Engineer: The target is a DUF1902 domain-containing protein from Xanthomonadaceae, possibly just one domain of it.

Target sequence: MAIFRVGNIKWETGGECPVLPNDVMVECADEADIADALSDRHGWLVIDFVVLDKAESSTAANCARSAR

Starting minibinder: SNNSMSAAERRKSFLKILRMLTILINKLRRGKISPEMAEKNANALQTRIDELKAEGGDPEDIRILEDTLRTARELVAEARAAQ

The predicted pose of the binder on its target:
């Protein structure tokens, strides 16, 4: 498991204007899981994003708790 | 070479839409998304597919996306019926 800092998130909202973050911390096993994890948390699908940082499990677990 | 969108850009867009559709279908099958929210996501993806088609998306790619979206909408209908 790792924590990813993800920025510049483009959400697929189809013209609706929900309140959604542009920058978050997300915990998942792999970079390929980031979009699914974001959608689990916020309900909307993700078009694109940028990985700004990655932290390994021990540090990552602490950061994930803080990002809540 | 006179396309407004390159073949690489169209492939990237196709893969992003397919990823989003796959995520949506998996959430529907696992009961992890409400039918109401899933329908909003399906409508947004329909618009994205239509945009890719208008930009010269490969017809086979468009067929794959539209067929996959149809599966998602069938799952939404099943989820609504189960409420």
């Amino acid at each position: 498991m790792a924590i990813f800092r993800v920025g510049n998130i483009k959400w697929e909202t189809g013209g609706e204007c929900p309140v959604l973050p542009n920058d978050v911390m997300v915990e998942c096993a792999d970079e390929a899981d980031i979009a699914d994890a974001l959608s689990d948390r916020h309900g909307w699908l993700v078009i694109d994003f940028v990985v700004l940082d990655k932290a390994e499990s021990s540090t990552a677990a602490n950061c994930a708790r803080s990002a809540r | 070479s006179n396309n407004s969108m390159s073949a690489a850009e169209r492939r990237k867009s196709f893969l992003k839409i397919l990823r989003m559709l796959t995520i949506l279908i998996n959430k529907l099958r696992r009961g992890k998304i409400s039918p109401e929210m899933a329908e909003k996501n399906a409508n947004a993806l329909q618009t994205r597919i239509d945009e890719l088609k208008a930009e010269g998306g490969d017809p086979e790619d468009i067929r794959i996306l539209e067929d996959t979206l149809r599966t998602a909408r069938e799952l939404v209908a099943e989820a609504r019926a189960a409420q």

Analyst: Every structure and outcome here is a model's prediction, and none is a laboratory measurement.

Engineer: Take K to T at position 27, in the binder's first helix. The lysine forms salt bridges with target D36 and D40, hydrogen-bonds to the D36 backbone and rests against S39.

Analyst: The mutant scores far below the starting design, and no reliable binding pose emerges. Threonine is short and uncharged, so it probably cannot reach across to this acidic target helix.

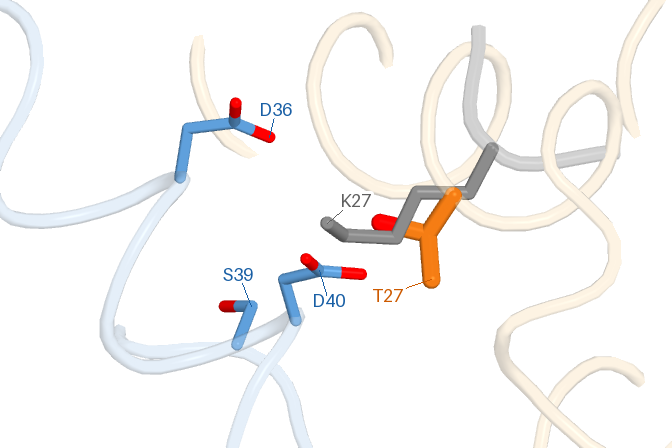
K to T at binder position 27 near target D36, S39 and D40, with the old side chain gray, the new one orange and target residues blue. These views use one predicted model apiece and draw its polar contacts as dashes; the discussion ignores those that don't recur across predictions.

Engineer: What about I to T at position 23, a turn earlier? The isoleucine lies against target A35, D36 and L45.

Analyst: Predicted affinity is essentially unchanged, so the starting design remains the current lead. Threonine keeps only the target L45 contact, while binder N41 gains a hydrogen bond to that residue's backbone. A similarly branched but more polar side chain seems tolerable here.

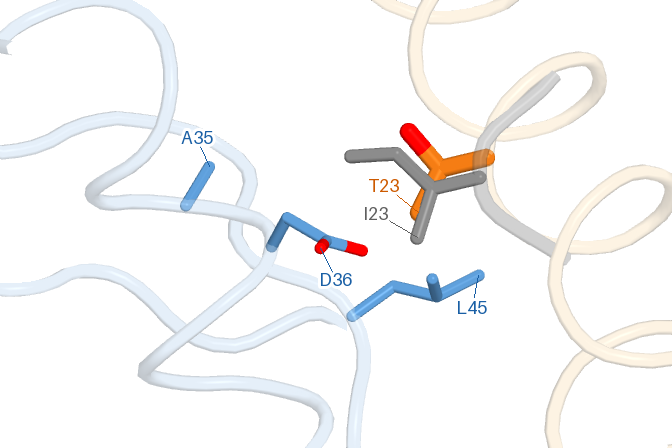
I to T at binder position 23, with target A35, D36 and L45.

Engineer: Suppose we pair I to N at position 23 with K to Y at position 40. That lysine, in the second helix, touches target W44 and forms a salt bridge with E16.

Analyst: That is a large predicted loss, with no dependable pose. Tyrosine gives up the charge that complements target E16, and asparagine offers little nonpolar surface to target L45. Either could be responsible.

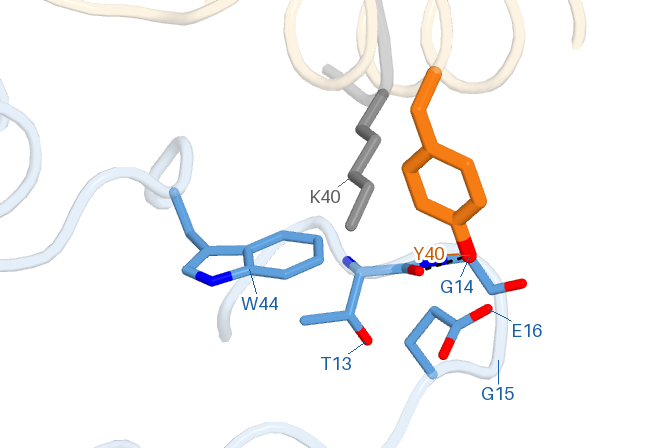
K to Y at binder position 40, with target T13, G14, G15, E16 and W44.

Engineer: And K to R at position 40 alone, facing the same target E16 and W44?

Analyst: It is predicted to bind far better and becomes the current lead. Arginine keeps the E16 salt bridge and W44 contact. Nearby, binder N41 gains a hydrogen bond to the target L45 backbone, binder A44 meets target T13, and binder R48 settles against target E12. Arginine's longer reach and flat charged group may seat the whole helix better.

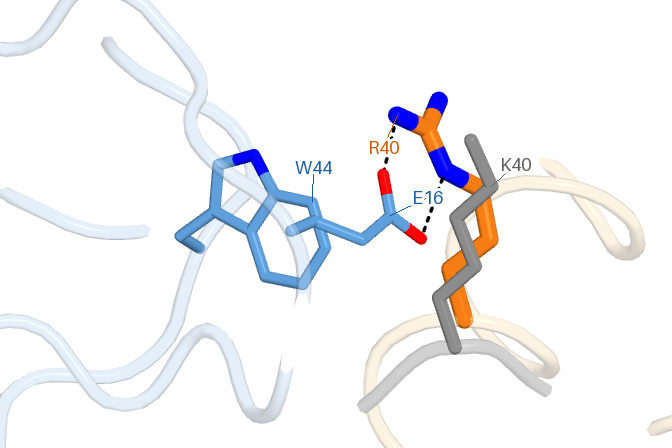
K to R at binder position 40, with target E16 and W44.

Engineer: Consider R to M at position 19 with L to F at position 24. The arginine hydrogen-bonds to the backbone of target V46 and I47, and the leucine touches target L45.

Analyst: The mutant scores level with the current lead and is not kept. Methionine makes no lasting contact, while phenylalanine still meets target L45. Binder T47 gains contact with target G14, but binder I23 loses target A35 and binder N41 stops resting on target L45. Both replacements may be tolerated, or their effects may cancel.

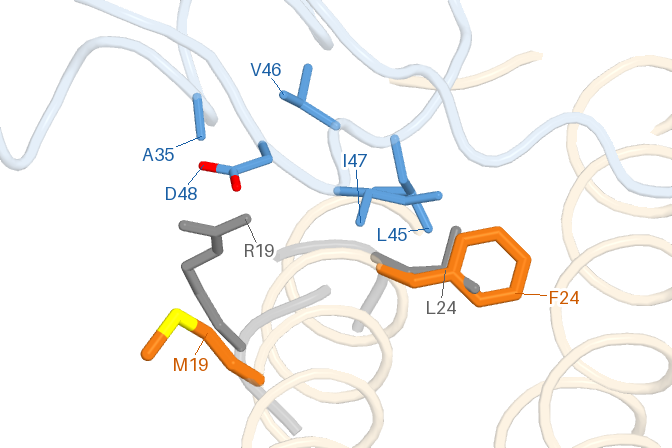
R to M at binder position 19 and L to F at 24, with target A35, L45, V46, I47 and D48.

Engineer: How about M to Y at position 37 and R to H at position 48? In the second helix, the methionine lies on target G43 and W44, and the arginine touches and pairs with target E12.

Analyst: Predicted affinity falls sharply, and the binder's placement becomes uncertain. Histidine is shorter and mostly neutral, a poor partner for glutamate, and a rigid tyrosine may not fit where methionine bends. The two effects cannot be separated.

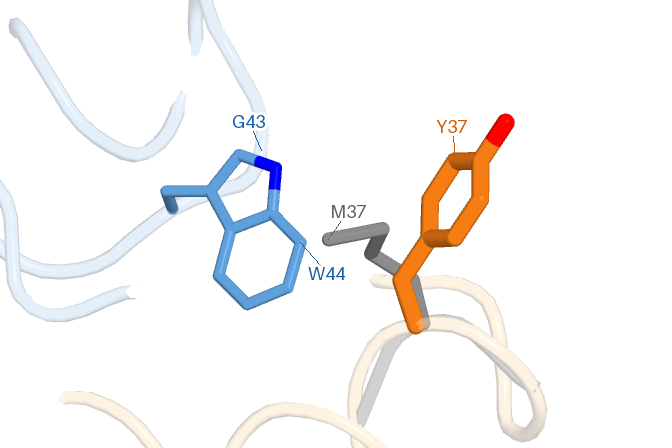
M to Y at binder position 37, overlaid on the earlier design's pose, with target G43 and W44.

Engineer: What does K to R at position 27 do? The lysine engages target D36, S39 and D40.

Analyst: It is inferior by the score. Arginine pairs with target D40, touches S39 and hydrogen-bonds to its backbone, but leaves D36. Binder N41 also loses its contact with target W44 and its bond to the L45 backbone. In this setting, the larger side chain may shift the surrounding contacts despite preserving the charge.

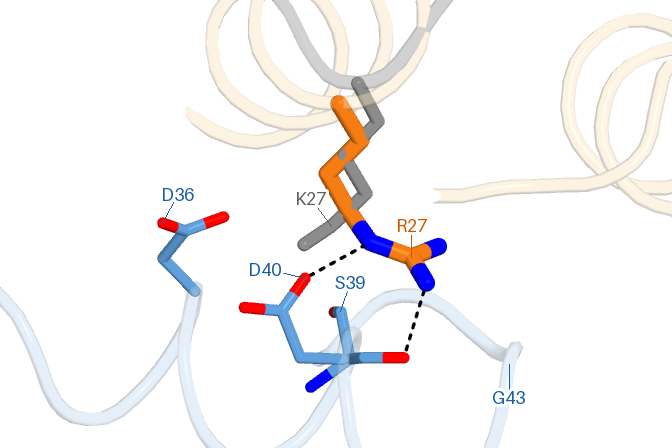
K to R at binder position 27, with target D36, S39, D40 and G43.

Engineer: Now combine I to T at position 23 with N to Q at position 41. The isoleucine touches target A35, D36 and L45. The asparagine hydrogen-bonds to the backbone of target G43 and L45 and lies against W44 and L45.

Analyst: This is a predicted gain, and the mutant becomes the current lead. T23 hydrogen-bonds to target D36 and touches D36 and L45, while Q41 keeps the target G43 bond and L45 contact. Binder R19 now meets target A35, and binder K27 trades its links to target D36 and D40 for a hydrogen bond to S39. Threonine alone made no difference earlier, which points to glutamine's extra reach or to the combination, though that comparison predates binder R40.

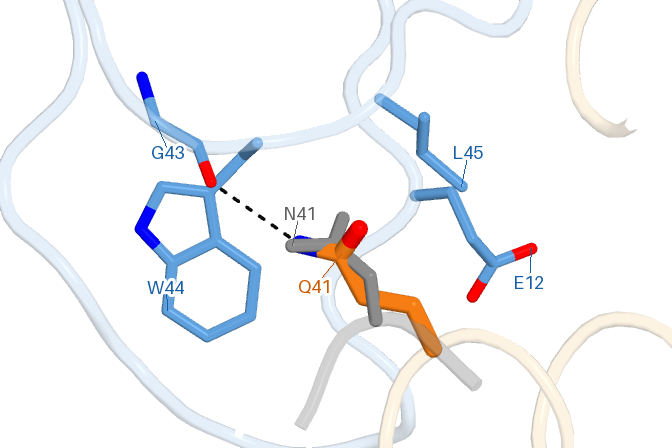
N to Q at binder position 41, with target E12, G43, W44 and L45.

Engineer: What happens with M to R at position 20 and R to P at position 30? The methionine nestles among target E12, L45, V46 and I47, and the arginine forms a salt bridge with target D40.

Analyst: The mutant scores far below the current lead, without a convincing pose. It puts a charge into a largely hydrophobic patch, and proline both removes a salt bridge and may distort the end of the first helix. Either could do the damage.

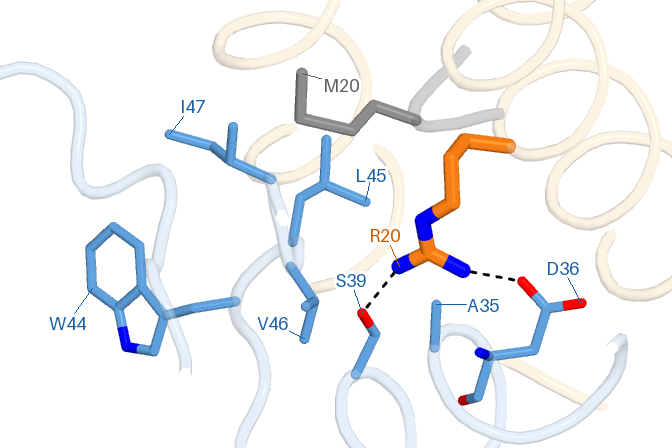
M to R at binder position 20, with target A35, D36, S39, W44, L45, V46 and I47.

Engineer: And L to R at position 24? In the current lead, that leucine only grazes target L45.

Analyst: It is predicted to bind much worse, and no trustworthy pose appears. So light a contact hardly explains that. The leucine may help hold the binder's helices together beside target L45, where a charge would be costly to bury.

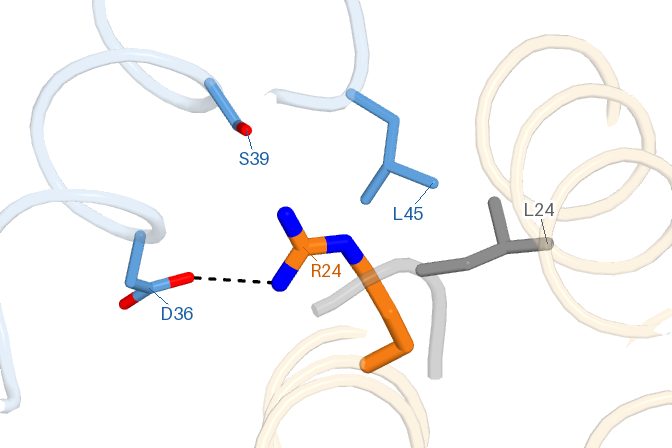
L to R at binder position 24, with target D36, S39 and L45.

Engineer: Take M to Y at position 20 with L to Q at position 45. The methionine touches target E12, L45, V46 and I47, and the binder's L45, in the second helix, meets the target's own L45.

Analyst: Another large predicted loss, with the pose unresolved. Tyrosine may crowd the patch, and glutamine makes a leucine-to-leucine contact polar. Both alter the cover over target L45, so neither can be singled out.

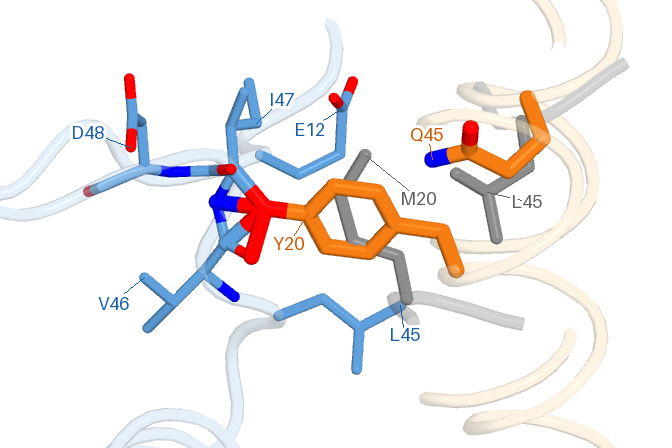
M to Y at binder position 20 and L to Q at 45, with target E12, L45, V46, I47 and D48.

Engineer: What about L to G at position 24, removing the side chain that brushes target L45?

Analyst: Predicted affinity falls steeply, and the binder finds no definite placement. Glycine can leave a cavity and destabilize a helix. Given the arginine result and the apparent tolerance of phenylalanine, this position probably needs hydrophobic bulk.

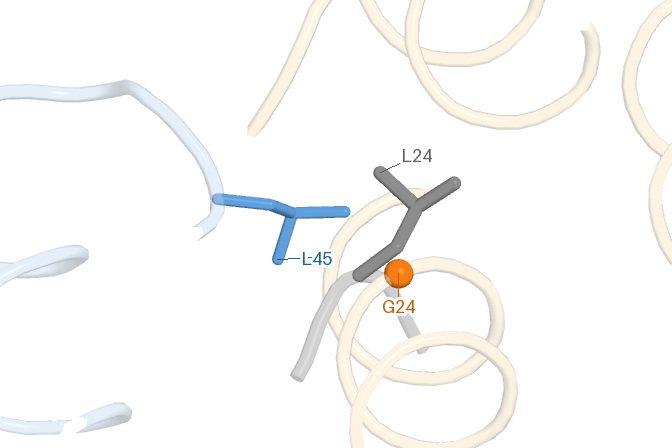
L to G at binder position 24, with target L45.

Engineer: Consider R to N at position 19 and K to S at position 32. The arginine touches target A35 and hydrogen-bonds to the I47 backbone. The lysine, in a binder loop, just skims target D40.

Analyst: The mutant is far inferior by the score. Neither new residue holds a target contact, and binder T23 no longer rests against target D36. Methionine at 19 also lost the backbone bonding without a net penalty, so that alone is an incomplete explanation. Asparagine's shortness or the loss of positive charge near an acidic surface may matter.

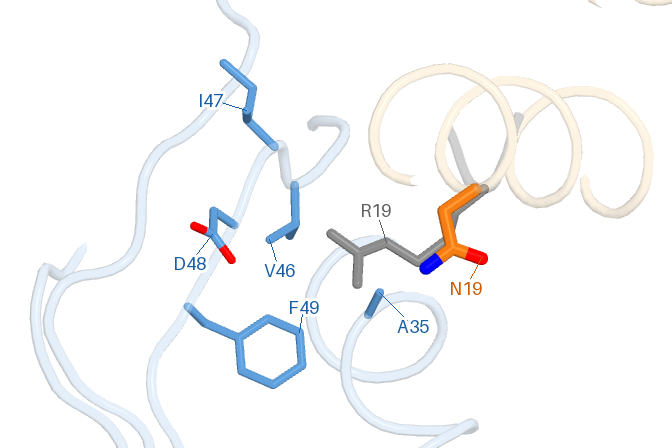
R to N at binder position 19, with target A35, V46, I47, D48 and F49.

Engineer: Suppose we make S to A at position 13, L to F at position 15, K to R at position 27 and E to R at position 74. Only the lysine has a steady contact, its hydrogen bond to target S39. Position 74 is in the third helix, the others in the first.

Analyst: It is predicted to bind better, and all four replacements carry forward. R27 touches target S39 and forms a salt bridge with D40, while binder T23 stops resting against target D36. The other new residues stay clear of the target, though they could affect helix stability or overall charge. Arginine at 27 was a loss earlier, so its value may depend on the setting, or the other replacements may supply the gain.

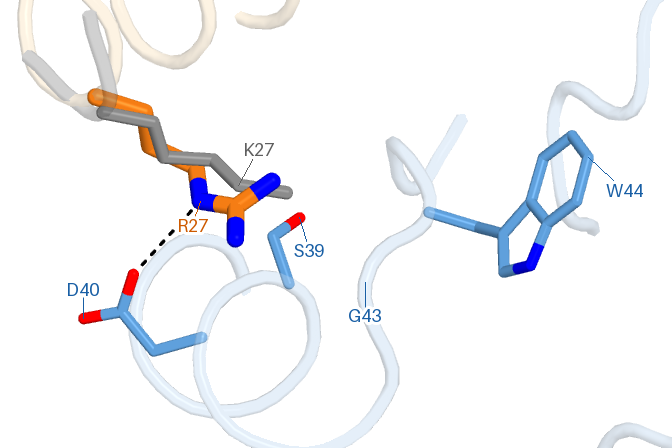
K to R at binder position 27, with target S39, D40, G43 and W44.

Engineer: What if we make R to K at position 27 and R to K at position 40? The first arginine touches target S39 and pairs with D40, and the second pairs with target E16.

Analyst: That scores below the current lead. K27 hydrogen-bonds to target S39 but lacks the D40 salt bridge, while K40 still pairs with target E16. The result fits the earlier preference for arginine at 40, so it says little about 27 alone.

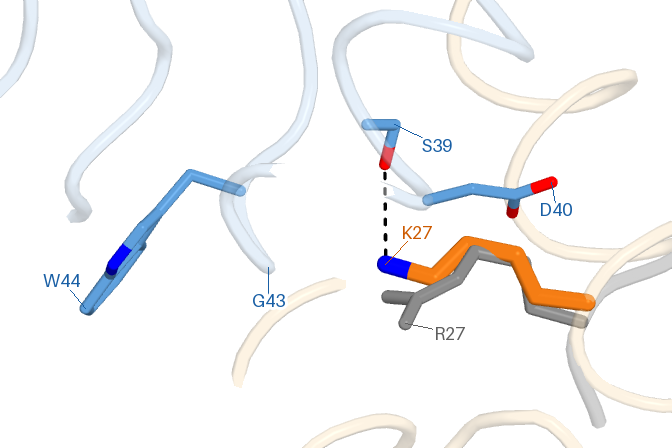
R to K at binder position 27, with target S39, D40, G43 and W44.

Engineer: How about K to F at position 16, L to I at position 24, R to K at position 27 and R to V at position 48? The old residues pair with target D48, touch L45, engage S39 and D40, and pair with E12, respectively.

Analyst: Predicted affinity falls a long way, with no credible pose. Phenylalanine and valine cannot balance the charges of target D48 and E12, a plausible cause, although the other replacements may contribute.

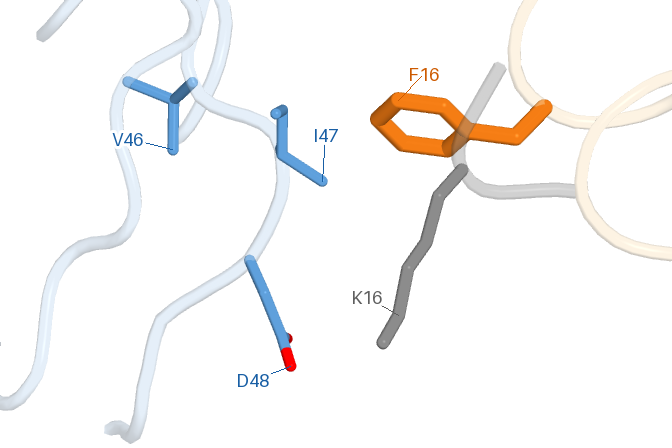
K to F at binder position 16, with target V46, I47 and D48.

Engineer: Take T to I at position 23 with R to Q at position 30. The threonine hydrogen-bonds to target D36 and touches L45, and the arginine pairs with target D40.

Analyst: The mutant is superior by the score and becomes the current lead. I23 lies against target A35, D36 and L45. Q30 has no lasting contact, but binder K32 now pairs with target D40. Binder R27 adds a bond to the target S39 backbone, and binder R40 rests against target E16. Fuller packing and rearranged charges may both help, since isoleucine and threonine were level when compared alone.

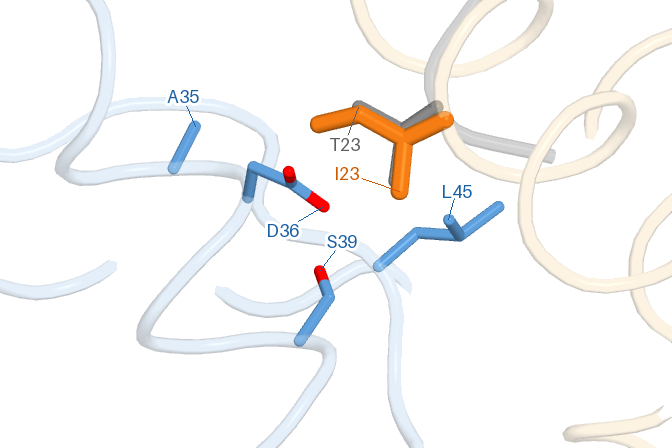
T to I at binder position 23, with target A35, D36, S39 and L45.

Engineer: And A to R at position 44? This second-helix alanine sits against target E12.

Analyst: It is a large predicted loss, and the pose becomes unreliable. Although the charges are complementary, there is probably too little room for arginine where the helix approaches the target loop.

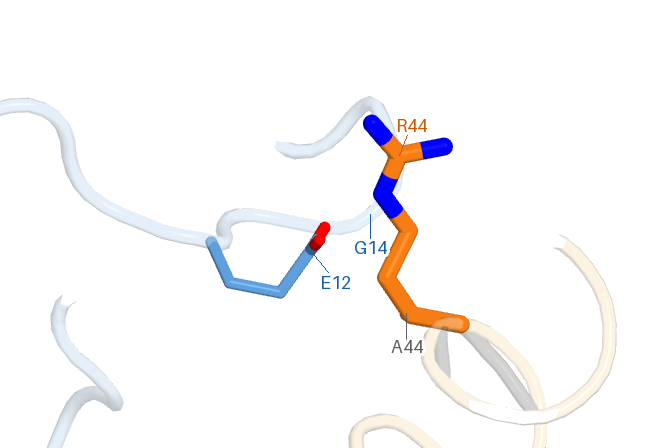
A to R at binder position 44, overlaid on the earlier design's pose, with target E12 and G14.

Engineer: Which design comes out best overall?

Analyst: The current lead, which has a confidently modelled interface and is predicted to bind far better than the start. It carries A13, F15, R27, Q30, R40, Q41 and R74, with I23 restored.

Final sequence: SNNSMSAAERRKAFFKILRMLTILINRLRQGKISPEMAERQANALQTRIDELKAEGGDPEDIRILEDTLRTARRLVAEARAAQ

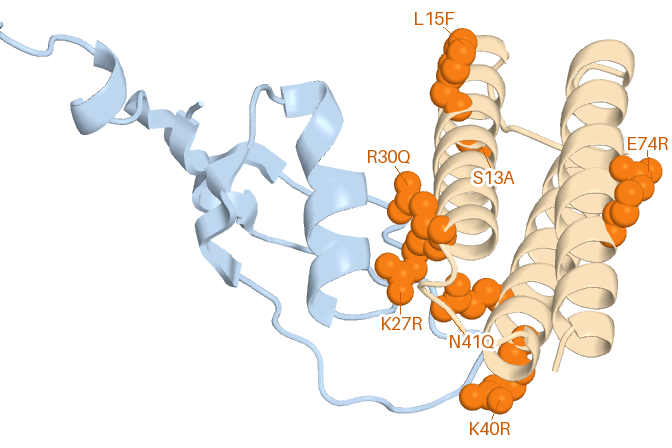
The final complex, with the target pale blue, the binder pale orange and side chains that differ from the start as orange spheres.

Engineer: So what does this target want from a binder?

Analyst: The predictions favor a hydrophobic center over target L45, formed by binder M20, I23, L24 and L45. Position 23 also accepts threonine, while 24 appears to need nonpolar bulk. Binder M37 covers target W44, and binder Q41 and R19 hydrogen-bond to the target backbone at G43 and I47.

Around that center, they favor long, positive side chains facing the target's acids: binder K16 at D48, R27 and K32 at D40, R48 at E12 and R40 at E16. Arginine at 40 is the clearest single gain, whereas the choice between lysine and arginine at 27 seems to depend on context.

They disfavor a short residue at 27, charge or glycine at 24, and a bulky arginine in place of the small A44. Changing 20 or 45, or removing the charge at 16 or 48, also looks risky, though that evidence comes only from combined replacements.